Student: The target is a viral structural protein from Alphaportoglobovirus, possibly just one domain of it.

Target sequence: MQIPEENAKKFVTEIDKAPMQEKIAILKVYLQAKGVQLRDADAVFYTKFEHGKMLVQRFAFIYDNYAIMISLIGTKVVKGIIRLDQEGLKLINELFSHEEEEPNEKH

Starting nanobody, numbered sequentially along the chain: QVQLVESGGALVQPGGSLRLSCAASGFTFPIDAMRWYRQAPGKEREWVAGMVISNGRTSYEDSVKGRFTISRDDARNTVYLQMNSLKPEDTAVYYCNVISGRFYWGQGTQVTVSS

Predicted complex (target, then binder):
Amino acid sequence: MQIPEENAKKFVTEIDKAPMQEKIAILKVYLQAKGVQLRDADAVFYTKFEHGKMLVQRFAFIYDNYAIMISLIGTKVVKGIIRLDQEGLKLINELFSHEEEEPNEKH
Amino acid sequence: QVQLVESGGALVQPGGSLRLSCAASGFTFPIDAMRWYRQAPGKEREWVAGMVISNGRTSYEDSVKGRFTISRDDARNTVYLQMNSLKPEDTAVYYCNVISGRFYWGQGTQVTVSS
């Protein structure tokens, strides 16, 4: 059963406006309505950006040796999986950069 | 400045024990998780064990379950890896990994299990 588009837009807007803990809770309700369920993660990263005129909201749910990427492209849910090997960890760091300067990294 | 300092790596005989430490300091965001990875010669770095800091939940890679125990000193932002019944295949550089807005790495500490 699909959610009416008006309701989907309200979810996406509410996720955008909410503080982080509320974002995750609202997202999980929206995902369940879209048939996607996620187990508890060790950490969740969030970023947003515009692609064209469309808001993209991206979450990374971090688990043991993998992450599940949830992208909200407007109201569309796109799910991906990233192995957390050396390249995957680097990619996630790049995708979810924050304003602070990176510390001295050692490999 | 963020710092991760691992210690405790050594040369031990098979069946021996070691305790690794990872001390974290200088973080501006809350620490969500502290984890251990290892990299054996000629292999990719692999996850070994982890702890979610908010609730203490631990997890282990299958080959170390029952032999390795991750624990935490709440007062010092320090995580330990107790390694028992060590085997030659546990030989690796062990890296501390911290999740706090992104992934951070220590320099690593060498563990060598050999007769």

Tutor: Every structure and binding effect here is a computer prediction, not a measurement.

Student: What happens to binding when the binder carries phenylalanine 29 to serine, in CDR1?

Tutor: Binding probably improves, so this becomes the working design. Phe29 only grazes the target's Glu100, and serine makes no lasting contact. Elsewhere, binder Arg102 loses its salt bridge to target Glu102, and binder Tyr104 leaves target Pro103. The ring seems dispensable, but the contacts don't explain the gain.

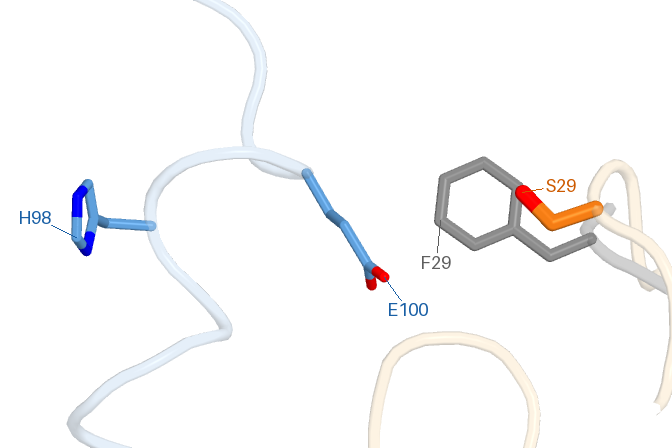
Phenylalanine 29 to serine near target His98 and Glu100, with the old side chain gray, the new one orange and target residues blue. Each close-up shows one of several predicted models, with close polar atoms joined by dashes; some don't hold up in repeat predictions, and the text doesn't count them.

Student: How would you describe the impact of glycine 101 to serine, in CDR3?

Tutor: Negative, most likely, so glycine stays. It just brushes the target's Phe45, whereas serine rests against target Glu100. The loop may need glycine's flexibility more than it needs that new contact.

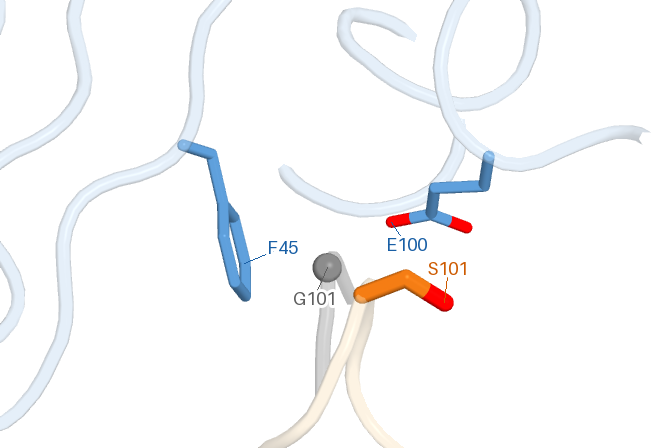
Glycine 101 to serine, with target Phe45 and Glu100.

Student: Would you keep the isoleucine 99 to leucine variant, also in CDR3, or drop it?

Tutor: Keep it as the working design; predicted binding improves. Both side chains lie against Phe45, on a target strand, but the binder shifts its pose. In its framework, Tyr37 gains a hydrogen bond to the backbone of target Leu84, Trp47 meets target Asn65, and Trp105 meets target Gln86. Binder Arg35 gives up its salt bridge to target Asp42, its hydrogen bond to the Tyr63 backbone and its packing against Asp64. Leucine branches farther from the backbone, which may let the whole face settle better.

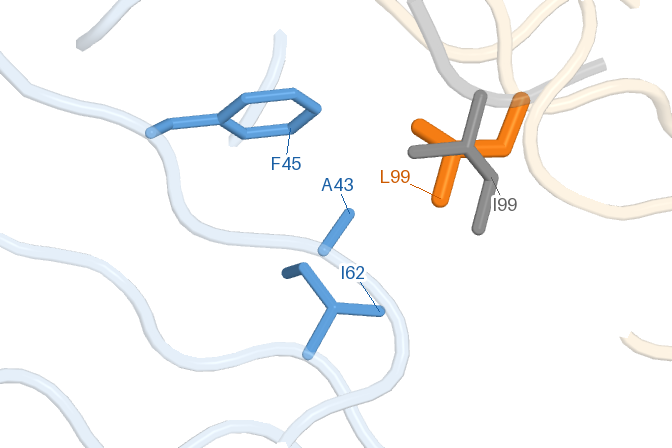
Isoleucine 99 to leucine, with target Ala43, Phe45 and Ile62.

Student: Will the target be bound less tightly after arginine 102 to leucine, in the same loop?

Tutor: Yes, much less tightly in the prediction, so arginine remains. Either residue touches the target's Asn93 and Ser97, so the contacts alone don't account for it. Those partners are polar, and plausibly suit a long, charged side chain better than a greasy one.

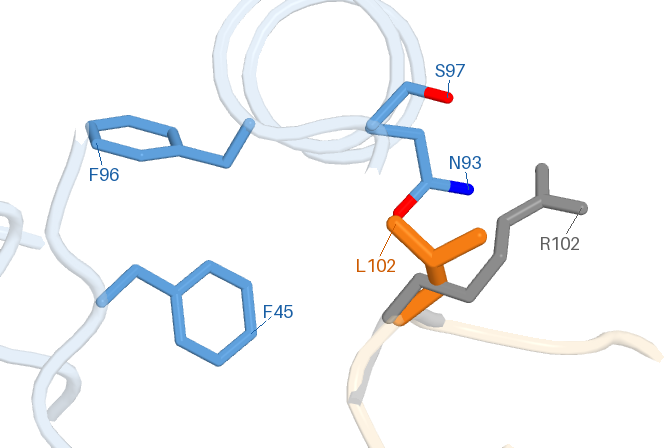
Arginine 102 to leucine, with target Phe45, Asn93, Phe96 and Ser97.

Student: Quick sanity check on leucine 99 to glutamine: gain, loss, or wash?

Tutor: A large predicted loss, and leucine stays. Glutamine still reaches the target's Phe45. Binder Arg35 recovers its bond to the target's Tyr63 backbone and binder Phe103 adds packing on target Phe45 and Asn93, while binder Ser59 loses a hydrogen bond to target Asp64. A polar amide is probably a poor replacement for hydrocarbon against that aromatic ring.

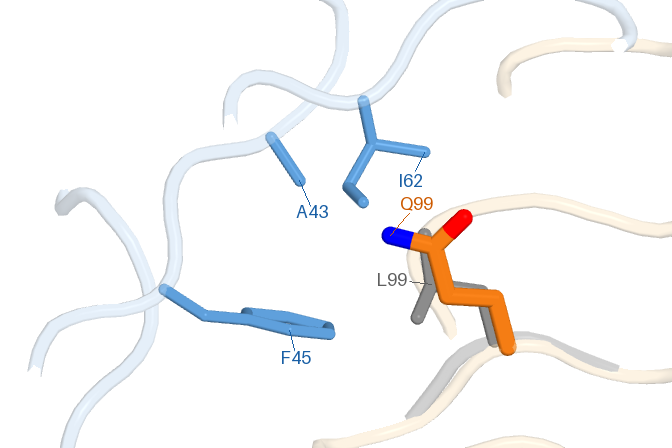
Leucine 99 to glutamine, with target Ala43, Phe45 and Ile62.

Student: What happens to binding with serine 59 to tyrosine, in CDR2?

Tutor: It probably deteriorates sharply, so we retain serine. Its small hydroxyl group hydrogen-bonds to Asp64 in a target loop. With tyrosine, no reliable pose emerges, so I can only suggest that the ring is too bulky to place its hydroxyl there.

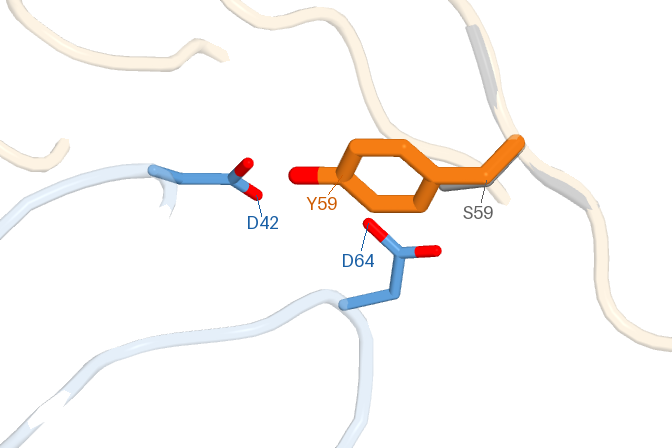
Serine 59 to tyrosine, with the variant overlaid on the earlier design's pose near target Asp42 and Asp64.

Student: How would you describe the impact of leucine 99 to phenylalanine?

Tutor: Strongly negative, most likely, and it isn't carried forward. The ring keeps leucine's contact with target Phe45 and extends to Ala43, and binder Arg35 regains its bond to the target's Tyr63 backbone. Being hydrophobic and touching more is apparently not enough; a large, rigid ring may fit the space badly.

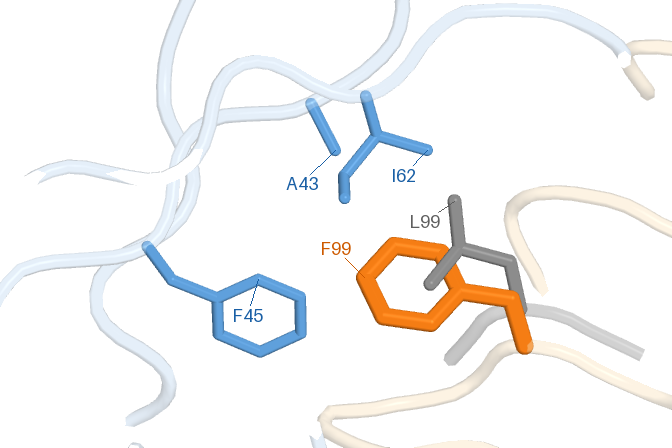
Leucine 99 to phenylalanine, with target Ala43, Phe45 and Ile62.

Student: Would you keep or drop phenylalanine 103 to tryptophan, in CDR3?

Tutor: Drop it; predicted binding suffers badly. Phe103 nestles among the target's Ile62, on a strand, and Leu89 and Ile92, on a helix, while its backbone hydrogen-bonds to target Asn93. Tryptophan preserves all this and also presses on Asn93, and binder Arg35 again bonds to the target's Tyr63 backbone. No lost contact explains the result, but the larger ring may strain this hydrophobic pocket.

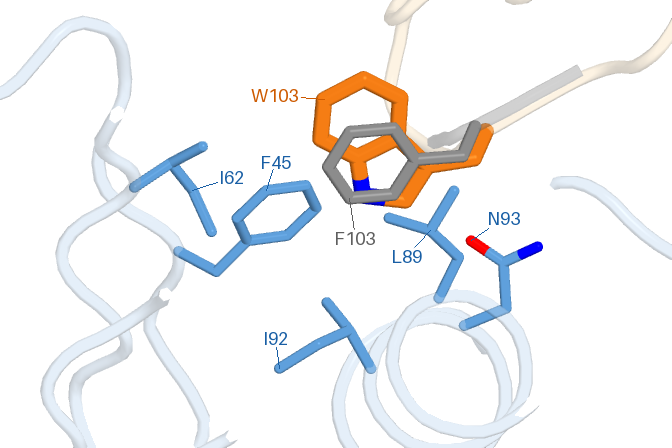
Phenylalanine 103 to tryptophan, with target Phe45, Ile62, Leu89, Ile92 and Asn93.

Student: Will the target be bound less tightly after alanine 33 to leucine, in CDR1?

Tutor: No, it is predicted to be bound more tightly, and this becomes the working design. Alanine has no consistent partner, whereas leucine reaches Asp42 on a target strand. Binder Arg35 also bonds to the target's Tyr63 backbone, and binder Phe103 gains contact with target Phe45. Leucine may fill spare room beside the aspartate. Those indirect gains also appear in variants that fare poorly, so they are unlikely to be the whole explanation.

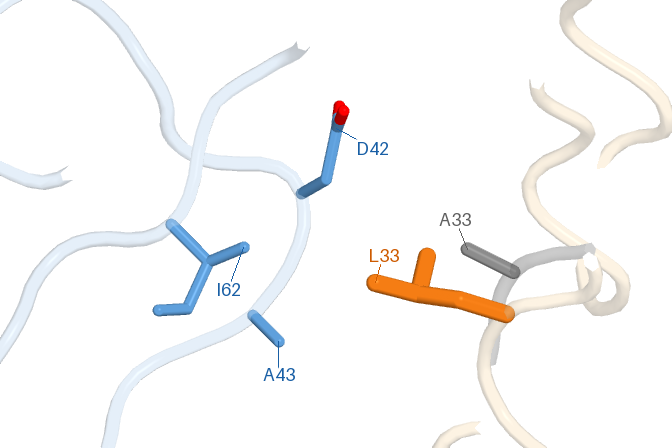
Alanine 33 to leucine, with target Asp42, Ala43 and Ile62.

Student: Is arginine 35 to threonine, also in CDR1, a gain, a loss, or a wash?

Tutor: A heavy loss in the prediction, so arginine stays. It hydrogen-bonds to the backbone of the target's Tyr63 and Asp64. Threonine holds no stable contact, and the binder moves. Arginine's length and hydrogen-bond donors probably anchor this loop in a way that a short side chain cannot.

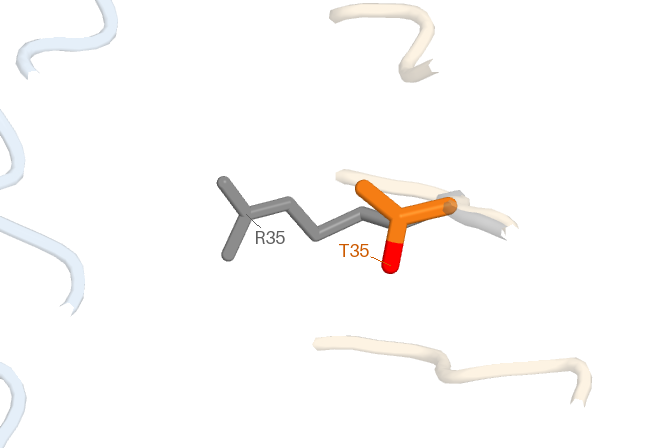
Arginine 35 to threonine, with the old binder overlaid on the new pose and no target residue near enough to draw.

Student: What happens to binding when the binder carries phenylalanine 103 to isoleucine?

Tutor: It probably deteriorates a great deal, so phenylalanine remains. Isoleucine keeps the target's Phe45, Leu89 and Ile92 and the backbone bond to Asn93, which it now also leans on, but it misses Ile62. Binder Glu44 loses a salt bridge to target Arg83, and binder Arg102 comes away from target Asn93. The smaller, branched side chain seems to leave the pocket underfilled.

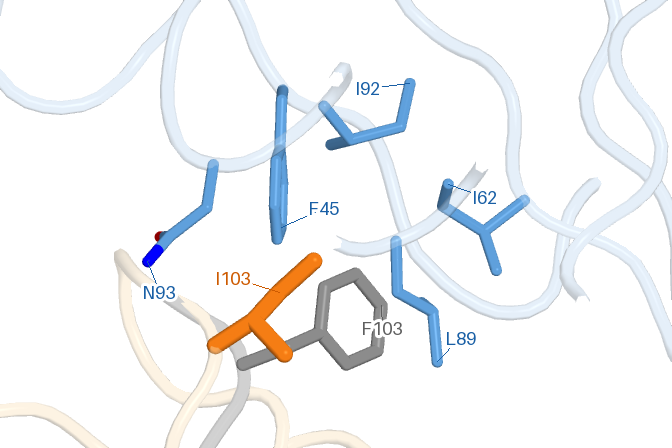
Phenylalanine 103 to isoleucine, with target Phe45, Ile62, Leu89, Ile92 and Asn93.

Student: How would you describe the impact of arginine 57 to asparagine, in CDR2?

Tutor: Negligible, most likely, and the working design keeps arginine. It forms salt bridges with the target's Asp42 and Asp64, while asparagine has no persistent contact. Those bridges may contribute little overall, perhaps because the charged groups are about as well satisfied by water.

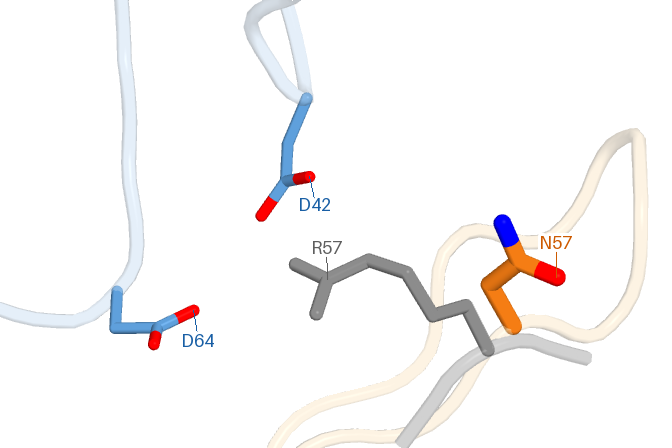
Arginine 57 to asparagine, with target Asp42 and Asp64.

Student: Would you keep the phenylalanine 103 to histidine variant or drop it?

Tutor: Drop it; binding is expected to suffer severely. Phenylalanine sits against the target's Phe45, Ile62, Leu89 and Ile92, but the histidine variant cannot be placed with confidence. Its ring is smaller and polar, which presumably suits those oily neighbors poorly.

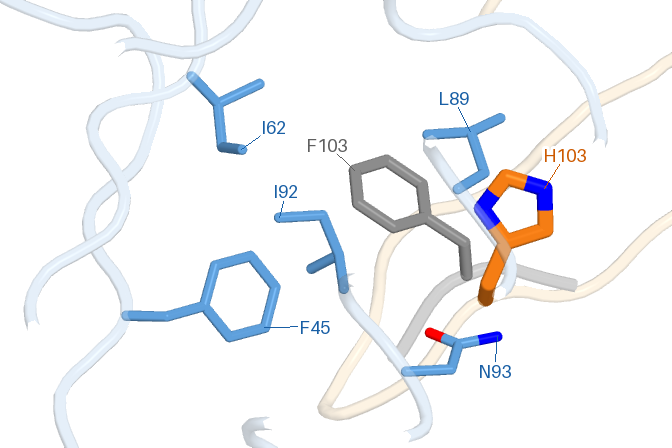
Phenylalanine 103 to histidine, with the variant overlaid on the earlier design's pose among target Phe45, Ile62, Leu89, Ile92 and Asn93.

Student: Will the target be bound less tightly after arginine 35 to proline?

Tutor: Yes, far less tightly according to the prediction, so we stay with arginine. Its bonds to the backbone of target Tyr63 and Asp64 disappear, and proline finds no regular partner. Binder Trp47 picks up a hydrogen bond to that Asp64 backbone, apparently without compensating. As with threonine, the missing reach is a likely cause, and proline may also distort the binder's backbone.

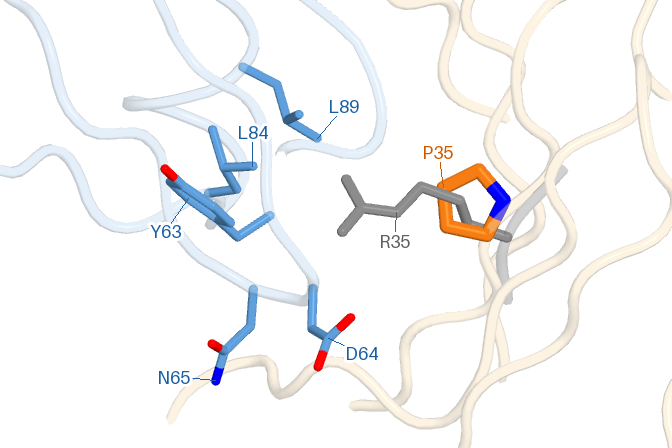
Arginine 35 to proline, with target Tyr63, Asp64, Asn65, Leu84 and Leu89.

Student: Quick check on leucine 99 back to isoleucine: gain, loss, or wash?

Tutor: A large computed loss, so leucine stays. Leucine lies against target Phe45, whereas this variant has no dependable pose to inspect. Isoleucine does touch Phe45 in the starting design, so it can reach the site, but the comparison again favors leucine, now with Leu33 present in the binder.

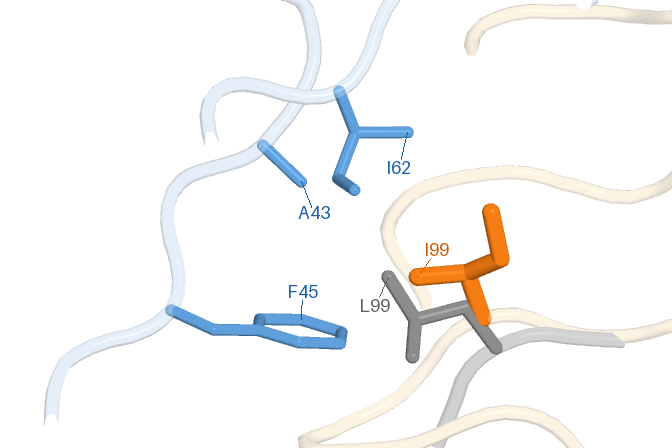
Leucine 99 to isoleucine, with target Ala43, Phe45 and Ile62.

Student: What happens to binding with leucine 99 to valine?

Tutor: It probably deteriorates markedly, and leucine is retained. Valine still touches target Phe45. Binder Asp32 gains contact with target Ala43, and binder Phe103 with target Asn93, but binder Arg35 loses its bond to the target's Tyr63 backbone and binder Trp105 leaves target Gln86. Valine is shorter and, like isoleucine, branches next to the backbone, which may seat the binder less well.

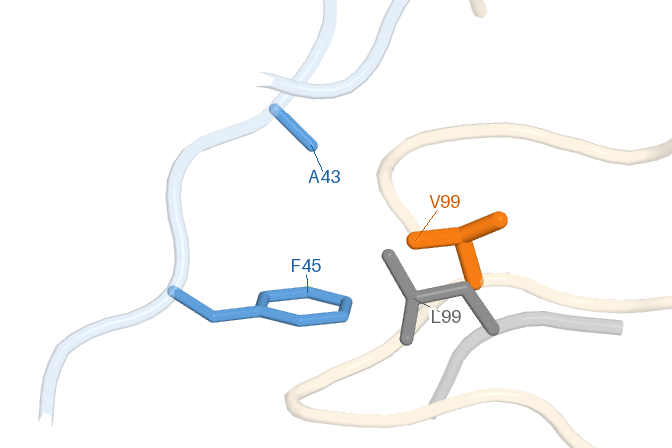
Leucine 99 to valine, with target Ala43 and Phe45.

Student: Which design comes out best overall?

Tutor: The one with three substitutions: phenylalanine 29 to serine, alanine 33 to leucine and isoleucine 99 to leucine. It is predicted to bind far better than the starting nanobody, with a confidently modelled interface.

Its sequence is: QVQLVESGGALVQPGGSLRLSCAASGFTSPIDLMRWYRQAPGKEREWVAGMVISNGRTSYEDSVKGRFTISRDDARNTVYLQMNSLKPEDTAVYYCNVLSGRFYWGQGTQVTVSS

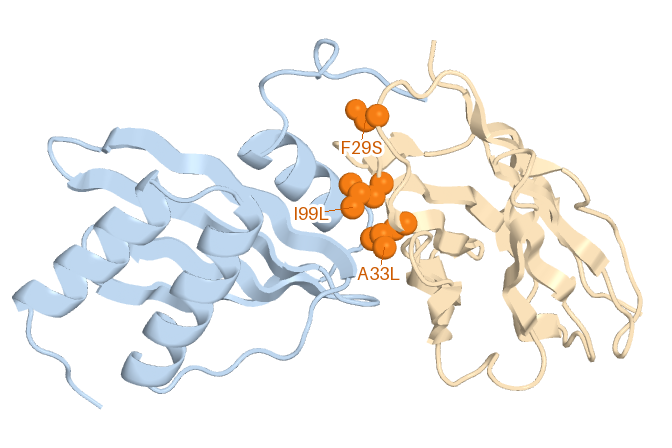
The whole final complex, with the target pale blue, the binder pale orange and the side chains that differ from the start as orange spheres.

Student: So what does this target want from a binder?

Tutor: The predictions favor a closely fitted hydrophobic center. Binder position 103 does best with phenylalanine, among the target's Phe45, Ile62, Leu89 and Ile92, and position 99 with leucine, against target Phe45. Larger, smaller and more polar replacements fare worse at both, as does branching next to the backbone.

Around that center, they favor the binder's long Arg35 reaching the backbone of target Tyr63 and Asp64, small Ser59 bonding to target Asp64, Leu33 beside target Asp42, and Arg102 against target Asn93. Binder Gly101 is preferred to serine, and Ser29 to phenylalanine, while Arg57's salt bridges appear optional. The framework's Tyr37, Trp47 and Trp105 also meet the target, though no variant tests them.

The predictions argue against shortening binder Arg35, putting a bulky ring at 59, making 102 greasy, or enlarging 99 or 103 just to touch more of the target.